# Side-chain changes in a minibinder against ComFB

The target is late competence development protein ComFB.

Target sequence: MVTLKNYMEEVVFNLIDSVLNDIDMCKCELCIKDIAALALNSLPPKYIVSEKGELYSKVNSLRSQFEVDVISAITKAAVLVKKTPRHK

Starting minibinder: NSETIEEEYQRLLIKALKGNIKRAERDFKAAIRRYKRTLANGPGEGGISAEEYKADAEFYKNSIRNRKAEIIKTKNQ

Here is the predicted structure of the unmutated complex.
């Protein structure tokens, strides 16, 4: 099966729980998705077309380069959502 | 608490980066242990070479360096 994925989604969702662990705010599904949306919209997309069984080694070097940017984007989004949550 | 939004962001960012560094330090130490074990004993069932574990260690070392640099940059803003 051939897939098209934005790698930034994988990185954001891999990091969001650890970043939010130390932030006192609402963590309901809507707030999490609002944070993820704000973070993703502030980051460059990294679309990758892959087939089942393809090696992912080439993305690891890019991951270390983007991890700081992703942590920063999630943190900034969390502060904004914390101030004006859409529901509580 | 009279923190501005920017001050809260900077404080929370430093906290998140410090947590990431601690995780990378653990992973670096694990990679070094696996490197040394593989040099002594050869690859395990997974076939991962000593050179691959050495590359993992270098990756985590670079990650730690980059996160520390971002903390310094954030504190100077």
């Amino acid at each position: 099966m051939v897939t098209l994925k934005n790698y930034m989604e994988e990185v954001v969702f891999n990091l969001i729980d650890s970043v939010l662990n130390d932030i006192d705010m609402c963590k309901c599904e809507l707030c999490i998705k609002d944070i993820a949306a704000l973070a993703l919209n502030s980051l460059p997309p990294k679309y990758i077309v892959s087939e089942k069984g393809e090696l992912y080694s080439k993305v690891n070097s890019l991951r270390s380069q983007f991890e700081v940017d992703v942590i920063s984007a999630i943190t900034k989004a969390a502060v904004l959502v914390k101030k004006t949550p859409r529901h509580k | 608490n009279s923190e501005t939004i920017e001050e809260e962001y900077q404080r929370l960012l430093i906290k998140a980066l410090k947590g990431n560094i601690k995780r990378a330090e653990r992973d670096f130490k694990a990679a070094i242990r696996r490197y040394k074990r593989t040099l002594a004993n050869g690859p395990g069932e997974g076939g991962i070479s000593a050179e691959e574990y050495k590359a993992d260690a270098e990756f985590y070392k670079n990650s730690i360096r980059n996160r520390k640099a971002e903390i310094i940059k954030t504190k100077n803003q």

Every structure and outcome here is a model's prediction, and none is an experimental result.

## The binding face of helix 1 and its surroundings

Round 1 combines N20H on the binder's first helix with E70Y on its second. Asn20 rests against target Ile71, and Glu70 against target Val68. The variant is predicted to bind less tightly than the starting sequence, which remains the working design.

Both new rings keep those contacts, and hydrogen bonds appear from His20 to target Ser18 and from binder Tyr9 to target Ser72. However, binder Arg67 stops packing against target Glu67. Extra hydrogen bonds evidently guarantee nothing, though neither change can be blamed individually.

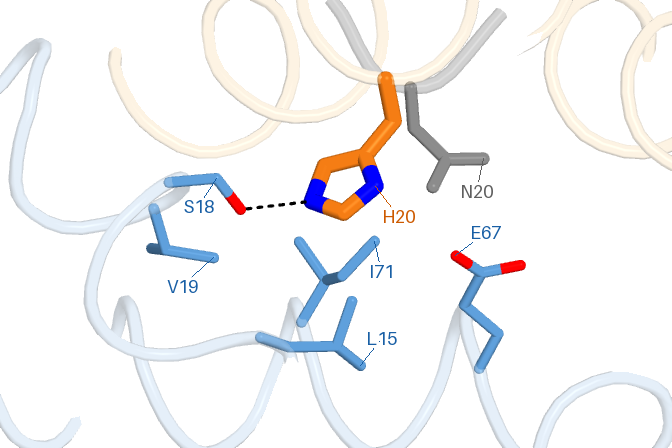
N20H with target Leu15, Ser18, Val19, Glu67 and Ile71; close-ups show the old side chain in gray, the new in orange and target residues in blue. The close-ups each come from a single predicted structure, whose polar contacts are dashed; the text counts only contacts that most of the models share.

Round 2 makes E8I and K15Q on helix 1, where Glu8 forms a salt bridge with target Lys82 and Lys15 lies against target Asp22. The variant's predicted affinity sinks far below that of the working design. The model cannot place this binder reliably, so there are no new contacts to read. Removing two charges that each face an opposite charge is a plausible cause.

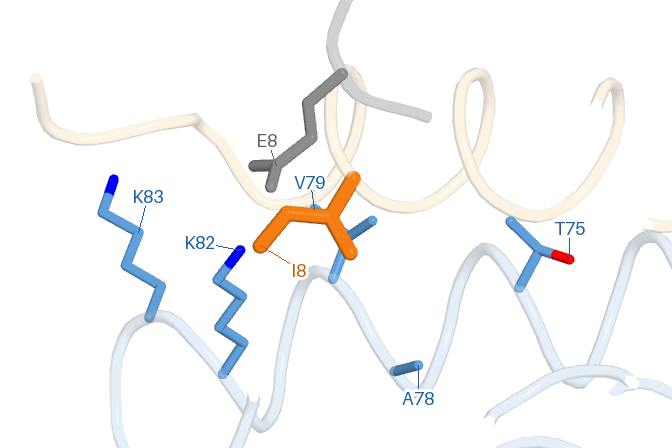
E8I overlaid on the earlier design's pose, near target Val79, Lys82 and Lys83.

Round 3 changes two neighbors, K15E and A16Q. Lys15 contacts target Asp22, while the small Ala16 only grazes target Val19, Ile71 and Thr75. The prediction marks the pair as affinity-reducing.

Gln16 leans on target Val19 and hydrogen-bonds to its backbone, but Glu15 has no lasting partner. Binder Leu13 and Leu17 also lose their packing on target Ile71, as does binder Arg67 on target Glu67. Repulsion between Glu15 and target Asp22 could be responsible, as could a glutamine too long for its site.

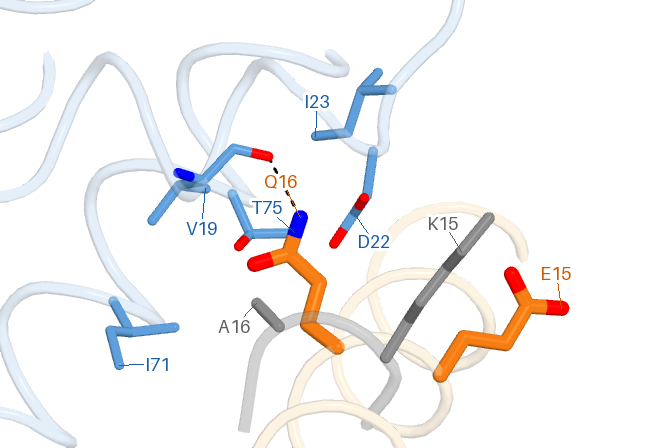
A16Q and K15E beside target Val19, Asp22, Ile23, Ile71 and Thr75.

Round 4 pairs A16V with E25K, both on helix 1. Ala16 again has only its glancing contacts, and Glu25 makes no steady contact with the target. In this variant, the modelled bond with the target is stronger, and it becomes the working design.

Val16 nestles against target Val19 and Ile23, although binder Leu13 gives up target Ile71. Valine's two extra methyl groups probably fill hydrophobic space that alanine leaves empty. Lys25 has no steady partner, so A16V is the likelier contributor, but the two are not tested separately.

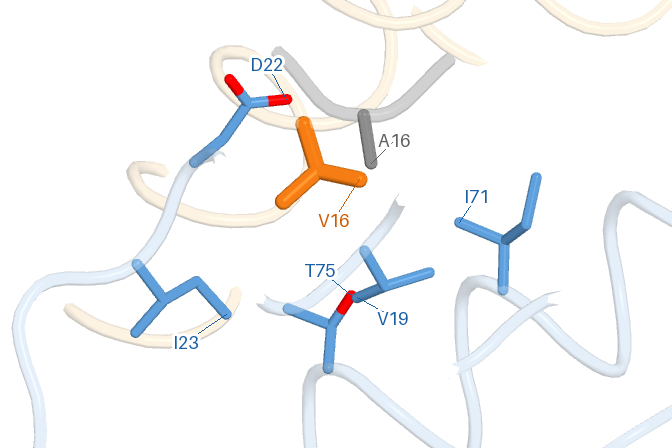
A16V among target Val19, Asp22, Ile23, Ile71 and Thr75.

## Around target Ser72 and Thr75

Round 5 brings I5Q, L13S and F59D. In the working design, Ile5 sits against target Leu80 and Lys83, Leu13 against target Ser72 and Thr75, and Phe59, on helix 2, against target Arg63 and Ser64. With these changes, predicted binding goes down.

Gln5 and Ser13 only brush the target and Asp59 has no stable contact, though binder Tyr9 gains a hydrogen bond to target Ser72. Replacing three hydrophobic side chains with polar ones likely costs buried surface, in shares this round cannot separate.

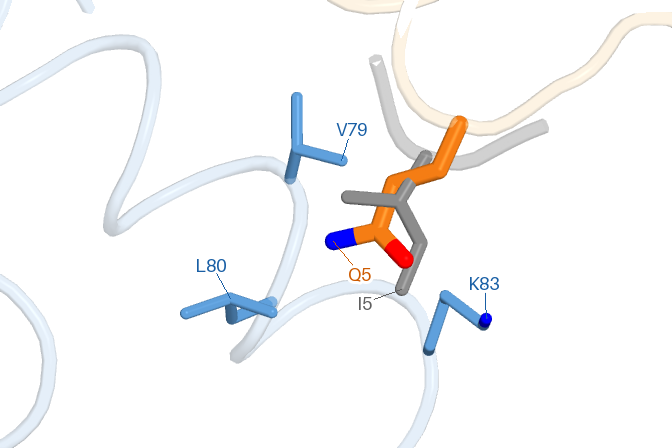
I5Q next to target Val79, Leu80 and Lys83.

Round 6 makes L13N alone, replacing the leucine that covers target Ser72 and Thr75. The computed interaction with the target is weakened. Asn13 hydrogen-bonds to target Ser72 but does not reproduce the packing. An amide must give up bonds to water to make such a contact, so it probably repays little of what the leucine supplies.

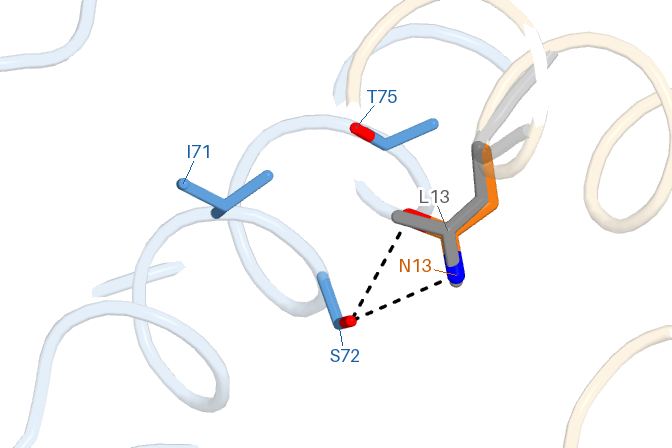
L13N facing target Ile71, Ser72 and Thr75.

Round 7 tries L13A at the same contact with target Ser72 and Thr75. The resulting complex is predicted to hold together less tightly than the working design's. Ala13 scarcely reaches target Thr75. Because alanine suits a helix well, lost packing is a better explanation than a disturbed backbone.

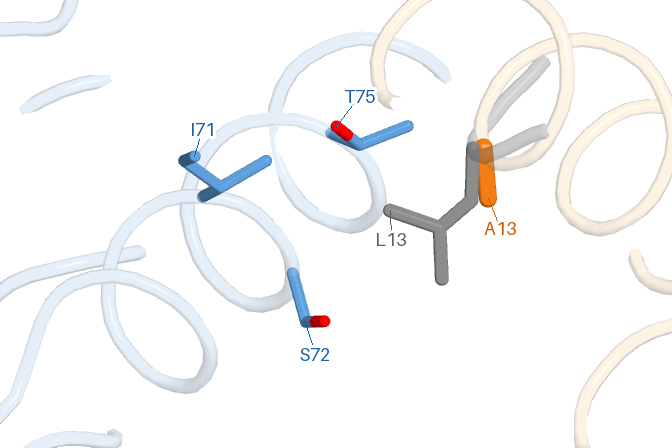
L13A with target Ile71, Ser72 and Thr75.

Round 8 combines L13T and V16R, changing both the leucine on target Ser72 and Thr75 and the valine on target Val19 and Ile23. Expected affinity falls far below that of the working design. No dependable bound arrangement emerges. A long, charged arginine seems a poor match for valine's hydrophobic site, but this round cannot distinguish its effect from threonine's.

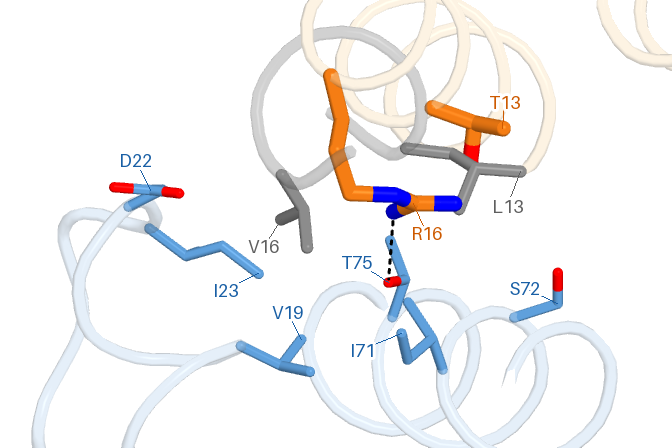
V16R and L13T with target Val19, Asp22, Ile23, Ile71, Ser72 and Thr75.

Round 9 takes L13T by itself, again altering the contact with target Ser72 and Thr75. The model's verdict is strongly affinity-reducing. Thr13 only skims those two residues, so a large predicted loss does not require V16R.

The contacts do not explain why threonine fares worse than alanine. One possibility is that its branching close to the backbone fits this turn of the helix poorly, on top of its shorter reach than leucine.

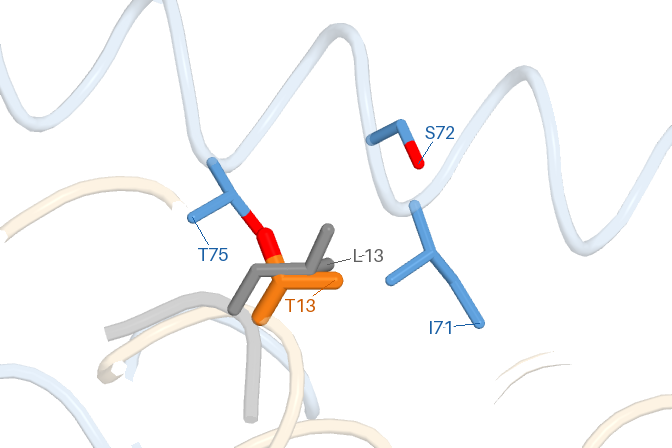
L13T opposite target Ile71, Ser72 and Thr75.

## The two ends of the interface

Round 10 makes E8K and Y9I near the start of helix 1. Glu8 now lies on target Val79 and forms salt bridges with target Lys82 and Lys83, while Tyr9 rests on target Thr75 and Lys76. The modelled bond with the target is far weaker than in the working design.

The binder's placement becomes uncertain. Lys8 would bring a positive charge toward two target lysines, and Ile9 would lack the broad aromatic surface of tyrosine. Either or both could matter.

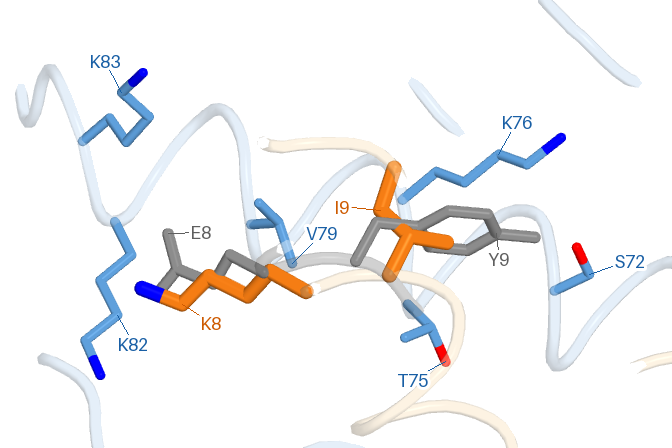
Y9I and E8K near target Thr75, Lys76, Val79, Lys82 and Lys83.

Round 11 tests E8Y, at the glutamate that touches target Val79 and pairs with target Lys82 and Lys83. Here predicted binding drops. Tyr8 keeps the packing on target Val79 and hydrogen-bonds to target Lys82, while binder Ile5 and Leu12 pick up target Val79 and Thr75, respectively. These additions apparently cannot replace the salt bridges, which suggests that negative charge is what position 8 needs.

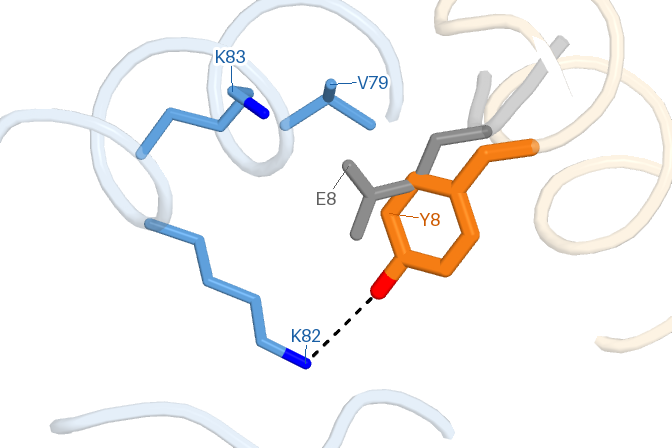
E8Y beside target Val79, Lys82 and Lys83.

Round 12 moves to helix 2 with F59R, where the phenylalanine lies against target Arg63 and Ser64. The computed interaction is about preserved, and the working design keeps Phe59. Arg59 makes no persistent contact, so the ring's packing seems to contribute little. That hints that the loss in round 5 owes more to the helix 1 changes, although aspartate need not behave like arginine.

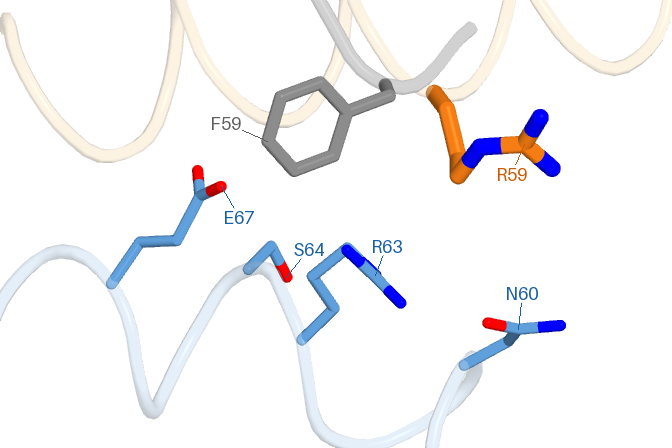
F59R with target Asn60, Arg63, Ser64 and Glu67.

Round 13 makes N20E on helix 1, where Asn20 now only just reaches target Ser18 and Asp22. This complex is predicted to bind more tightly, and the change joins the working design.

Glu20 hydrogen-bonds to target Ser18, while a hydrogen bond between binder Ser63 and target Glu67 disappears. The longer side chain probably brings a good acceptor within reach of the serine hydroxyl. His20 also bonds to that serine in round 1, but the accompanying E70Y and different background prevent a clean comparison.

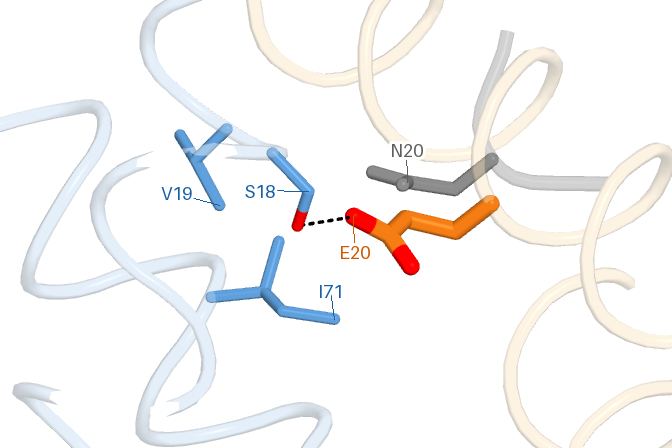
N20E near target Ser18, Val19 and Ile71.

## Helix 2 and the helix 1 positions alongside

Round 14 pairs V16S with N62F. Val16 sits against target Val19 and Ile23, and Asn62, on helix 2, lightly touches target Ser64. The variant's computed affinity sinks far below that of the working design.

Ser16 makes only faint contacts with target Val19, Asp22 and Ile71, and Phe62 still just grazes target Ser64. Binder Leu13 and Leu17 gain target Ile71, with Leu13 leaving target Thr75. Losing valine's hydrophobic fit is the likeliest cause, though a cost from Phe62 cannot be excluded.

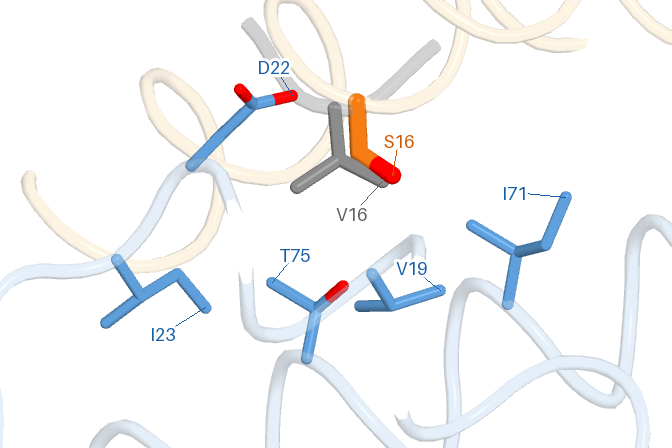
V16S among target Val19, Asp22, Ile23, Ile71 and Thr75.

Round 15 reverses a charge on helix 2 with E70K, at a residue that leans on target Val68. The prediction reads as roughly affinity-neutral, so the working design stays as it is. Lys70 keeps the same contact, probably because both side chains offer a hydrocarbon stem to the valine. Binder Leu17 gains target Ile71 and binder Ser63 regains its hydrogen bond to target Glu67, without evident benefit.

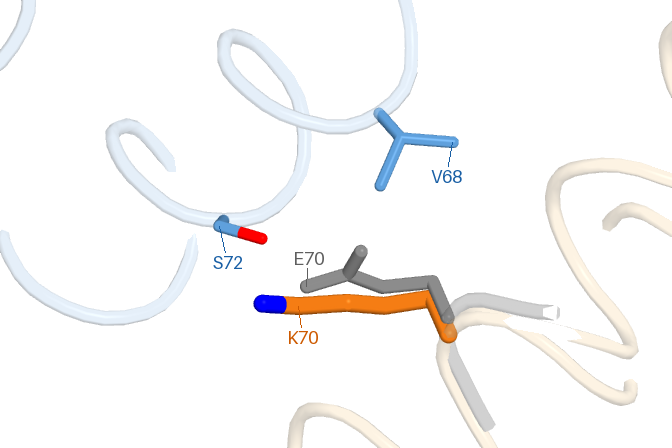
E70K beside target Val68 and Ser72.

Round 16 combines R65K, R67Y and E70K on helix 2. Arg65 has no steady partner on the target, Arg67 forms a salt bridge with target Glu67, and Glu70 touches target Val68. The predicted bond with the target is stronger, and all three changes enter the working design.

Tyr67 hydrogen-bonds to target Glu67 and packs against that residue, Val68 and Ile71. Lys65 remains without a steady contact, and Lys70 stays on target Val68. The binder Leu17 and Ser63 contacts seen in round 15 appear again.

Since E70K alone is about neutral, tyrosine is the most plausible source of the gain: it keeps a polar link while covering hydrophobic surface. A contribution from R65K, or from the combination, remains possible.

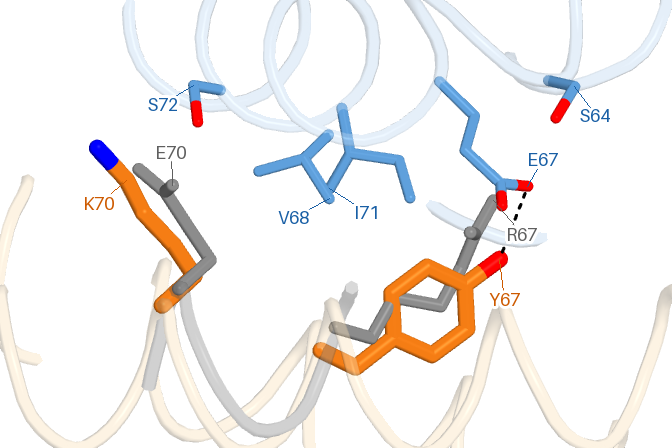
R67Y and E70K with target Ser64, Glu67, Val68, Ile71 and Ser72.

Round 17 makes E6R and R23S on helix 1. Glu6 forms a salt bridge with target Lys76, and Arg23 has marginal contact with target Ser18. Predicted binding goes down sharply, and neither change is kept. The model finds no convincing way to seat this variant. Putting arginine opposite target Lys76 is the more obvious suspect, but R23S is not cleared.

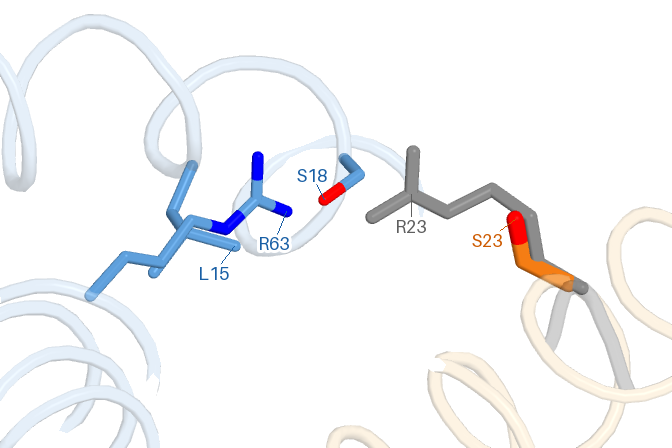
R23S overlaid on the earlier design's pose, near target Leu15, Ser18 and Arg63.

## The whole interface

The best design comes from round 16 and carries A16V, N20E, E25K, R65K, R67Y and E70K. It is predicted to bind far better than the start, with a confidently modelled interface.

Final sequence: NSETIEEEYQRLLIKVLKGEIKRAKRDFKAAIRRYKRTLANGPGEGGISAEEYKADAEFYKNSIKNYKAKIIKTKNQ

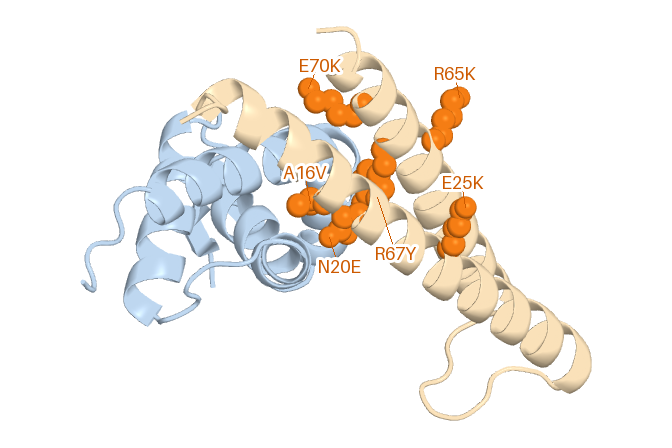
The final complex, with the target in pale blue, the binder in pale orange and side chains that differ from the start as orange spheres.

The predictions favor a hydrophobic center on helix 1, with Leu13 on target Ser72 and Thr75 and a compact Val16 on target Val19 and Ile23. Leucine has the firmest support, since asparagine, alanine and threonine each do worse as single changes. Binder Ile5, Tyr9 and Leu17 extend this packed surface, though none is tested alone.

Around that center, they favor acidic side chains: Glu8 for target Lys82 and Lys83, Glu20 for target Ser18, and probably Glu6 for target Lys76. Binder Lys15, which hydrogen-bonds to the backbone of target Asp22, also looks worth keeping. On helix 2, the apparent preference is tyrosine at position 67, spanning target Glu67, Val68 and Ile71, while position 59 tolerates arginine and position 70 accepts either glutamate or lysine.

The predictions argue against short or polar replacements at binder positions 13 and 16, against positive charges facing the target's lysines, and against trading good packing or the Glu8 salt bridges for a lone hydrogen bond.